Q: The target is BtrV, a putative anti-sigma factor antagonist from Bordetella bronchiseptica.

Target sequence: MKLTMDKIDGMLIACLQGVVNSANAEQLEAELAAQVDKGERRVVLDLGRLDYISSAGLRVVLLVAKQLRQVQGELVLCELKPHVREVFEISGFLSIFPVANSREAAAAAFKTALPR

Starting antibody Fv: VH: QVQLVESGGGVVRPGRSLRLSCAASGFTVSSHLMNWVRQAPGKGLEWVAYISGKENLKYYRDSVKGRFTISRDDSKNTLYLQMNSLRTEDTAVYYCARMESSLLPLFTGDPDANVWGLGTTVTVSS VL: DIVMTQSPLSLSVTPGEPASISCRSSQSLSDGDSDPLLDWYLQKPGHSPQLLIYLVSNRFSGVPDRFSGSGSGTEYTLKISRVEAEDVGVYYCMQSSIYPYTFGQGTKLEIK

In silico complex, binder last:
Amino acid sequence: MKLTMDKIDGMLIACLQGVVNSANAEQLEAELAAQVDKGERRVVLDLGRLDYISSAGLRVVLLVAKQLRQVQGELVLCELKPHVREVFEISGFLSIFPVANSREAAAAAFKTALPR
Amino acid sequence: QVQLVESGGGVVRPGRSLRLSCAASGFTVSSHLMNWVRQAPGKGLEWVAYISGKENLKYYRDSVKGRFTISRDDSKNTLYLQMNSLRTEDTAVYYCARMESSLLPLFTGDPDANVWGLGTTVTVSS
Amino acid sequence: DIVMTQSPLSLSVTPGEPASISCRSSQSLSDGDSDPLLDWYLQKPGHSPQLLIYLVSNRFSGVPDRFSGSGSGTEYTLKISRVEAEDVGVYYCMQSSIYPYTFGQGTKLEIK
Repeated sequence: MKLTMDKIDGMLIACLQGVVNSANAEQLEAELAAQVDKGERRVVLDLGRLDYISSAGLRVVLLVAKQLRQVQGELVLCELKPHVREVFEISGFLSIFPVANSREAAAAAFKTALPR
Repeated sequence: QVQLVESGGGVVRPGRSLRLSCAASGFTVSSHLMNWVRQAPGKGLEWVAYISGKENLKYYRDSVKGRFTISRDDSKNTLYLQMNSLRTEDTAVYYCARMESSLLPLFTGDPDANVWGLGTTVTVSS
Repeated sequence: DIVMTQSPLSLSVTPGEPASISCRSSQSLSDGDSDPLLDWYLQKPGHSPQLLIYLVSNRFSGVPDRFSGSGSGTEYTLKISRVEAEDVGVYYCMQSSIYPYTFGQGTKLEIK
């Protein structure tokens, strides 16, 4: 699994590539949690290059989202491929997380204004 | 108050059809993964089918696939189970259930993440 | 299909005494990429099932802290530290890690 990050317009864009499973889920959590600890509050998880995510990976997404909520931040998902979208739908994620079609649309998908 | 109420059960001969209904209140059916679970007399629980919320994905246990159809009517906030070609082994109490993924309660803490109806009885006999 | 095997199938407990119910899966629920999506339900006499424990060890909303869950791989356990009269019913483990969802055969708990 590969994770790359870019900051655009006050949003952290985390691009997740490849396979997320129990072997790398803890590393993914640590990397994303570190960004929240550094002060990132509007995080976009770009899944456009994600081929597979296990329930261990889904747990990481939930835990990071919970961490963000505790500091008044928010997690937005984008670029879900059909098979990844199915996993997120069955897990109930599409009813509780904002989803944008693209990175460009992600700013509008955040539910609330950021704290100033 | 979140509530699920099943109806449409009855006594039918093998080969006939029934449609079960599950009326939901206190939440929107189309926003959640919804299940049918059955329990034969004196037996344990058996998952039958589910339908996902936004993507409308449907899955069935093998023994009912091709005979049963899960569906919903969003305007009536109601889940359905169309049961065709009924067999005696389909005899059971049928429960409608909102059973969110086990991961989701960890995140939301939602007391309504797991809700069952009271069940409706289906008896298939000659 | 993953077969969930419960032991014992019946349990008679003196009020105030502990109880333990085991659940074994025909294959690991925590192998490879899977979190163990293992839940415990109670079906009280004349009622529909109710969730007690989710994700192996987490108590659902409103569940007393005398209920606890543990386990990994193929072996999972529900414990009741002190059984009360209201705990009577049939206990089921259920896995949703691997399709289709499957339940154990149930463990009937009675008061001596």

A: All structures and binding effects discussed here are computed predictions rather than measurements.

Q: With each chain numbered sequentially, and HC and LC marking the antibody's heavy and light chains, what do HC L33N and HC L57I do?

A: They are predicted to be neutral, so the starting design remains the template. In CDR-H1, HC L33 packs against target I90, whereas asparagine hydrogen-bonds to that residue's backbone. In CDR-H2, HC I57 keeps the leucine's contacts with target E86 and I90 and adds E89. Meanwhile HC K54 loses target L94, so gains and losses may cancel.

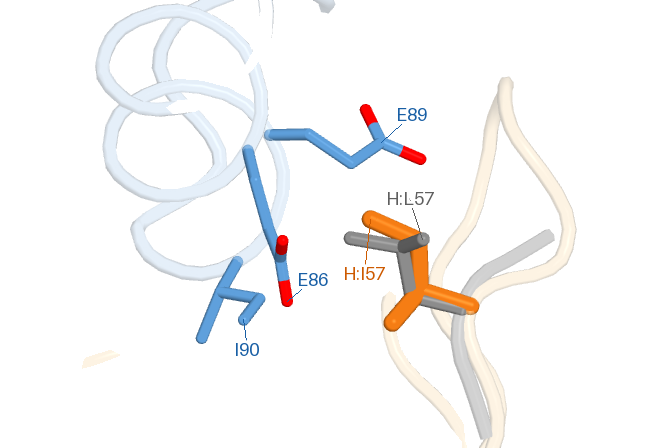
HC L57I beside target E86, E89 and I90, with the old side chain gray, the new one orange and target residues blue. Only one of the repeated predictions is pictured each time, with dashes for its possible hydrogen bonds; only those that persist from model to model count as bonds in the text.

Q: What about HC N56A with LC G32E?

A: This step is predicted to be beneficial, and both mutations enter the template. HC residue 56 only grazes target E89 in either form. In CDR-L1, LC G32 has a backbone hydrogen bond with target S22, while the glutamate merely brushes N21, S22 and A23. HC S31 gains a backbone hydrogen bond with target S95, but the mutated residues' own contacts do not explain the improvement.

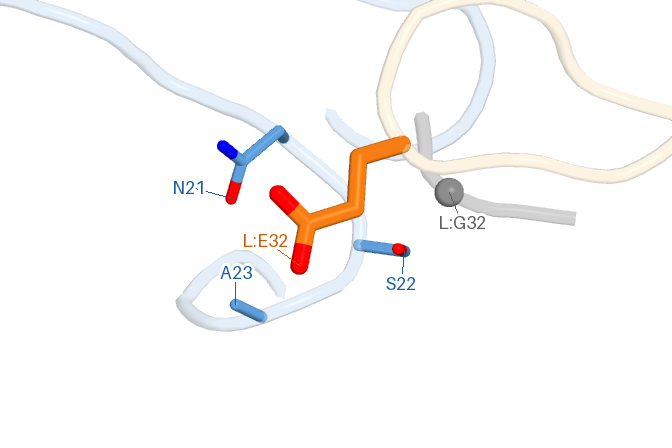
LC G32E beside target N21, S22 and A23.

Q: How do HC G26A and HC E55H fare?

A: The prediction is deleterious, and the template stays. HC G26 has no stable target contact, but HC E55 forms a salt bridge with target R85 and meets E89 through packing and a backbone hydrogen bond. The mutant cannot be placed reliably, so its contacts are unknown. Losing the negative charge beside target R85 is a plausible cause.

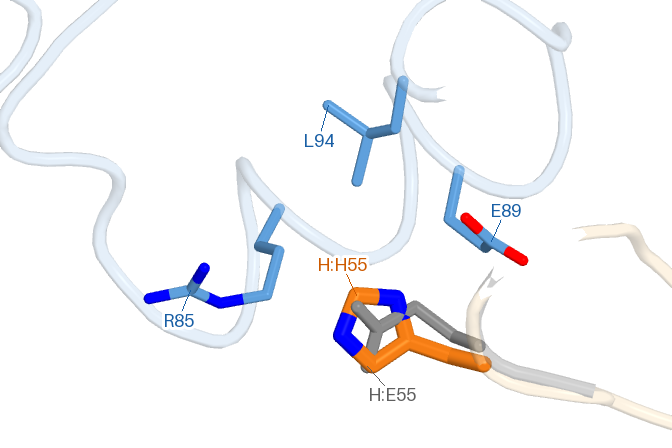
HC E55H with target R85, E89 and L94.

Q: And HC S52R with HC S101Q?

A: That pair is predicted to be strongly deleterious. HC S52 hydrogen-bonds to target E89 and packs against it, while HC S101, in CDR-H3, rests on target S91. No dependable binding arrangement emerges for the mutant. The longer side chains may not fit where the serines sit, though either could be responsible.

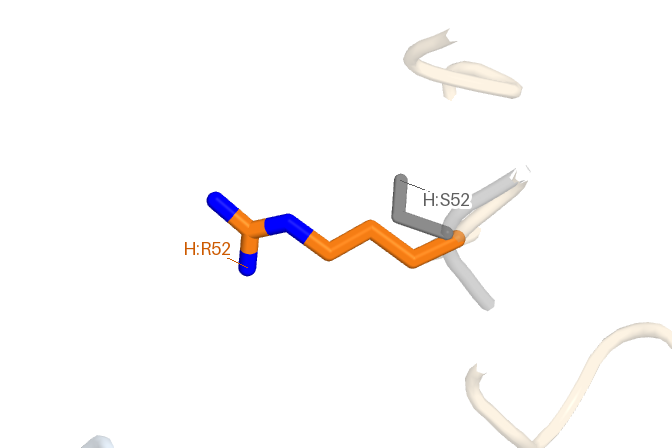
HC S52R, with the old binder laid onto the new pose and no target residue near enough to draw.

Q: What happens with HC K54R and LC D33Y?

A: They are predicted to be deleterious. HC R54 keeps the lysine's contacts with target E89 and L94 and adds a hydrogen bond to the L94 backbone, but puts its positive charge near target R85. LC residue 33 moves from target Y52 to N21, S22, A23 and S54. Elsewhere, HC Y50 and HC L57 lose target I90, and HC G53 loses its backbone hydrogen bond with E89. The loosened CDR-H2 may outweigh the new contacts.

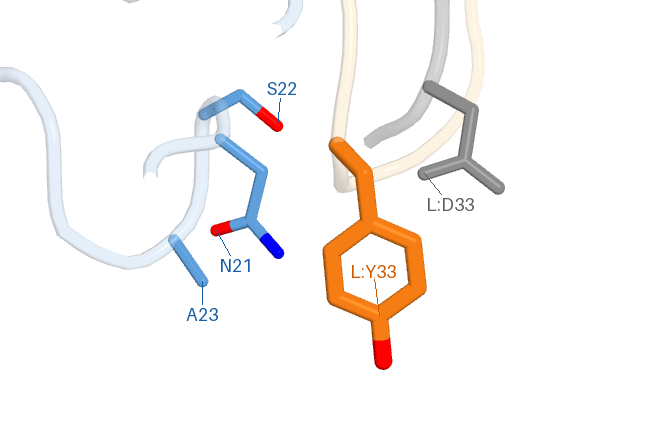
LC D33Y near target N21, S22 and A23, with the old binder laid onto the new pose.

Q: What if HC K54E is paired with HC H32Y?

A: This step is also predicted to be deleterious. HC E54 retains the backbone hydrogen bond with target E89 but lacks the lysine's packing on L94. HC H32 has no lasting contact, and the tyrosine hardly reaches target S95. HC S31 loses target S95, and HC Y50 loses I90. Lysine's long hydrocarbon stem may suit target L94 better than the shorter glutamate does.

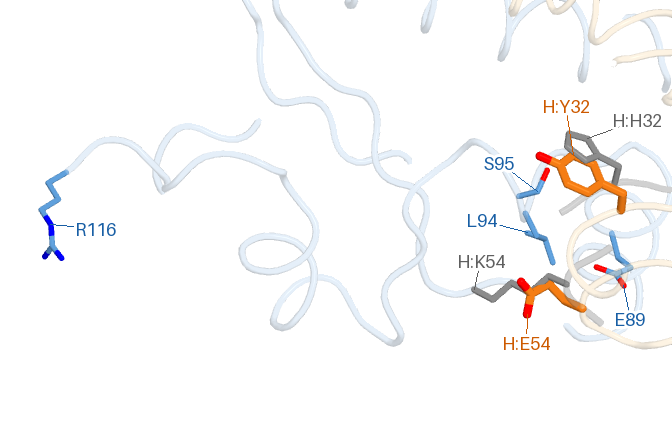
HC K54E and HC H32Y with target E89, L94, S95 and R116.

Q: What comes of HC S101N with LC E32G?

A: The result is predicted to be beneficial and becomes the template. HC N101 packs on target S91 just as serine does. LC residue 32 returns to glycine, going from faint contact with target N21, S22 and A23 to faint contact with S22 alone. These contacts offer no clear explanation, but the glutamate is evidently dispensable.

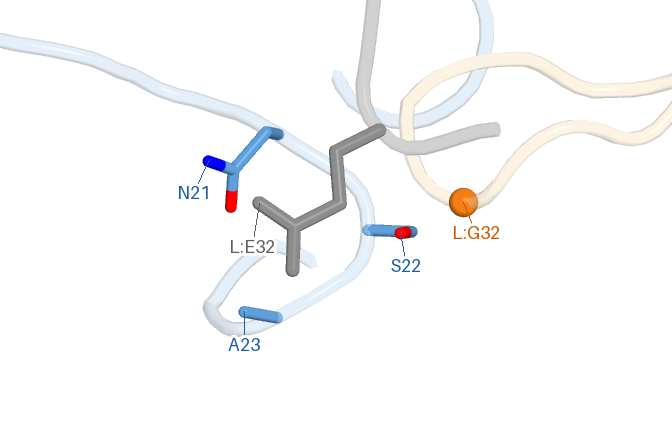
LC E32G beside target N21, S22 and A23.

Q: How do HC K54R and LC D33Y behave on this template?

A: Here they are predicted to be strongly deleterious. In the template, HC K54 contacts target E89 and L94 and already lies near the like-charged R85, while LC D33 has a backbone hydrogen bond with target S54. The mutant's placement is too uncertain to interpret. The pair has now fared poorly on two templates, without either mutation being isolated.

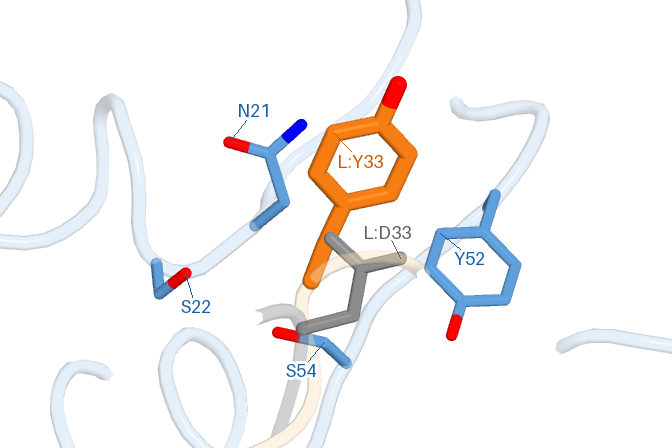
LC D33Y with target N21, S22, Y52 and S54.

Q: What about HC P105I and HC D112N, both in CDR-H3?

A: They are predicted to be beneficial, and both are carried forward. Neither position touches the target consistently before or after, and HC L104 loses its packing on target F93, so direct contacts do not account for the gain. Replacing a proline and removing a charge might alter the loop's preferred shape.

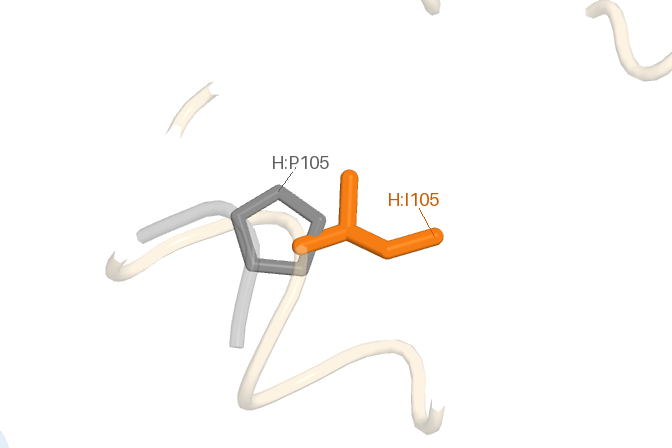
HC P105I, with no target residue near enough to draw.

Q: And HC E55R together with HC L104V?

A: A strongly deleterious effect is predicted. HC R55 still contacts target E89, but the salt bridge with R85 gives way to two neighboring positive charges. HC V104 keeps target G92 and exchanges I96 for F93. HC S31, K54 and L103 each lose a contact too. Repulsion from target R85 is a likely contributor, although the shorter valine may share the blame.

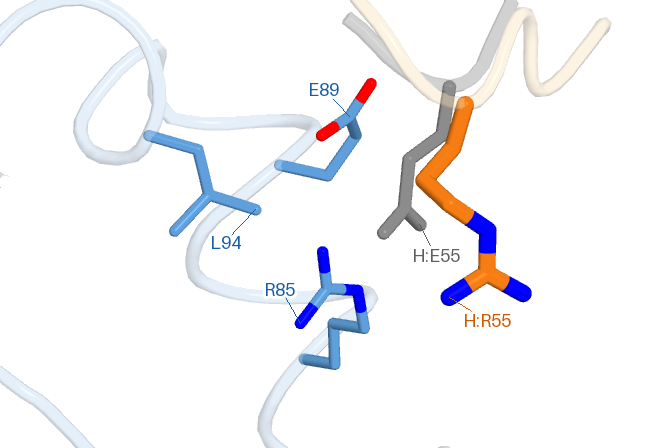
HC E55R with target R85, E89 and L94.

Q: What do HC Y59F and LC D35W do?

A: Together they are predicted to be deleterious. Without its hydroxyl, HC residue 59 loses the hydrogen bond to target E86 and packs on I90 instead. LC W35 lies against target S55, A56 and R59 and gains a backbone hydrogen bond with S55, but cannot replace the aspartate's salt bridge to R59. Extra packing seems a poor exchange for two polar interactions with charged partners.

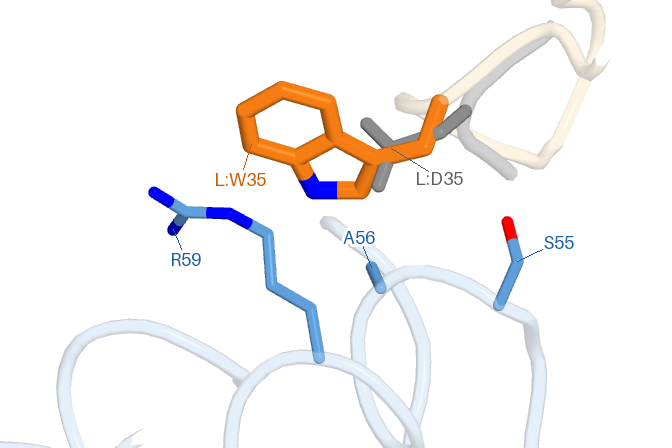
LC D35W with target S55, A56 and R59.

Q: How does HC N101S with LC D33N compare?

A: It is predicted to be neutral, leaving the template unchanged. Either side chain at HC 101 packs on target S91. LC N33 gives up the aspartate's contacts with target N21 and S54 and only skims S22. Added packing by HC L103 on target L58, and by HC L104 on target S91 and F93, may compensate.

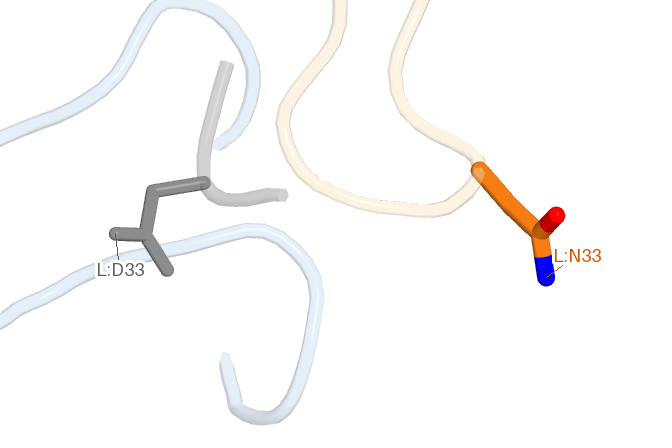
LC D33N, with the old binder laid onto the new pose and no target residue near enough to draw.

Q: And if HC N101S comes with HC E55S?

A: That combination is predicted to be deleterious. HC S101 keeps its packing on target S91 and adds a hydrogen bond to its backbone. HC S55 still contacts target E89 but loses R85, salt bridge included. Since HC N101S is also part of the preceding neutral step, suspicion falls mainly on the missing glutamate, consistent with the histidine and arginine results.

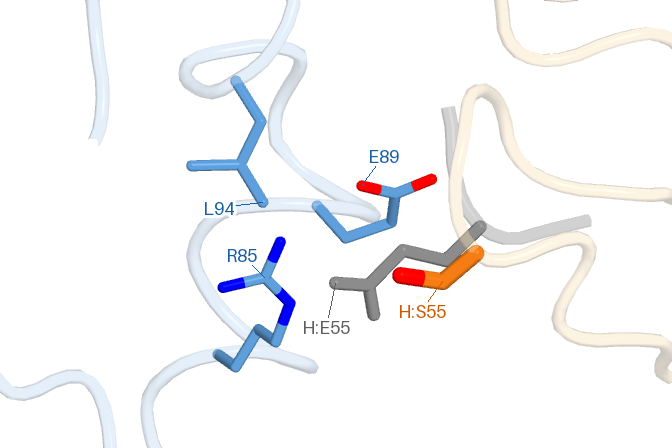
HC E55S with target R85, E89 and L94.

Q: What is the effect of HC K54Y and HC F107Q?

A: They are predicted to be strongly deleterious. In the template, HC K54 contacts target E89 and L94, and HC F107 lies along a target helix against L62, A65, K66 and R69. The mutant has no trustworthy pose. Polar glutamine is probably a poor substitute for a ring covering nonpolar side chains and the stems of basic ones, but the tyrosine could matter too.

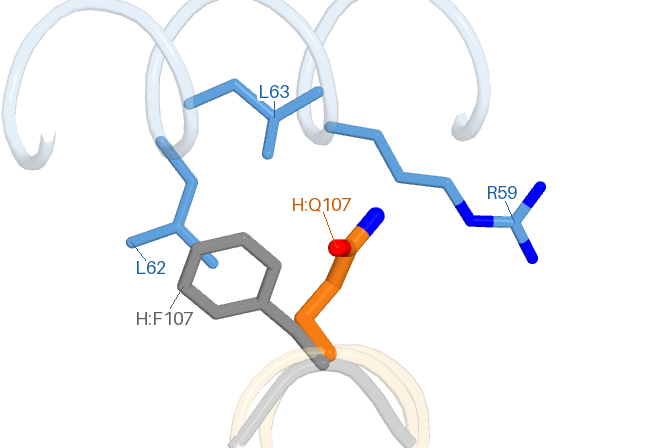
HC F107Q near target R59, L62 and L63, with the old binder laid onto the new pose.

Q: What about HC L104W with HC F107I?

A: This too is predicted to be strongly deleterious. HC W104 keeps target I96 but trades G92 for F93. HC I107 keeps target L62 and K66 and adds L63, yet loses A65 and R69. Farther away, HC L33 and HC Y50 release target I90, and HC G53 releases E89. The bulky tryptophan may be shifting the whole interface.

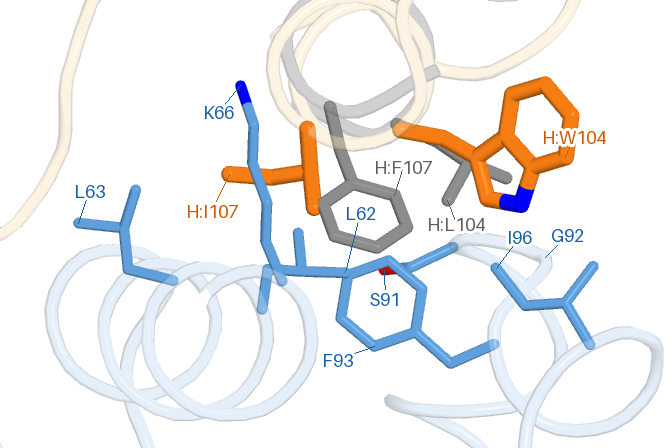
HC F107I and HC L104W with target L62, L63, K66, G92, F93 and I96.

Q: And HC F107I with LC D35M?

A: The pair is predicted to be deleterious. HC I107 again exchanges target A65 and R69 for L63, this time adding a backbone hydrogen bond with K66. LC M35 packs on target S55, A56 and R59 without the aspartate's salt bridge. Losing the ring, the charge or both could explain the result.

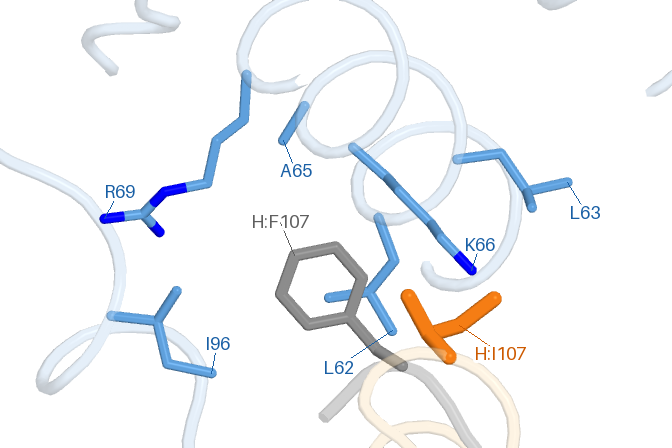
HC F107I with target L62, L63, A65, K66, R69 and I96.

Q: Which design comes out best overall?

A: It is the template carrying HC N56A, S101N, P105I and D112N, with the LC back at its starting sequence. Together these mutations are predicted to be strongly beneficial relative to the start, and the modelled interface is moderately confident.

Final sequence: VH: QVQLVESGGGVVRPGRSLRLSCAASGFTVSSHLMNWVRQAPGKGLEWVAYISGKEALKYYRDSVKGRFTISRDDSKNTLYLQMNSLRTEDTAVYYCARMENSLLILFTGDPNANVWGLGTTVTVSS VL: DIVMTQSPLSLSVTPGEPASISCRSSQSLSDGDSDPLLDWYLQKPGHSPQLLIYLVSNRFSGVPDRFSGSGSGTEYTLKISRVEAEDVGVYYCMQSSIYPYTFGQGTKLEIK

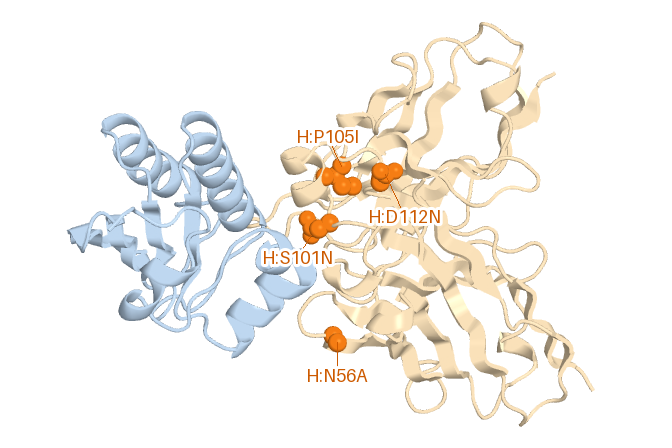
The final complex, with the target pale blue, the binder pale orange and side chains that differ from the start as orange spheres.

Q: What does this target want from a binder?

A: The predictions favor acidic side chains facing two target arginines: HC E55 at R85 and LC D35 at R59. Around target E86, E89 and I90, they favor the hydroxyls of HC Y59 and the small HC S52, hydrogen bonds from the CDR-H2 backbone, and packing from HC L33, Y50 and L57, with HC K54 reaching target L94. In CDR-H3, they favor a medium-sized leucine at HC 104 against target G92 and I96, and an aromatic HC F107 on the helix bearing target L62 and R69.

They disfavor removing or reversing those acidic charges, crowding HC 52, resizing HC 104, or replacing HC K54 or F107, although paired mutations leave each individual assignment an inference. The predicted gains come from positions with little or no target contact, while the main anchors stay in place.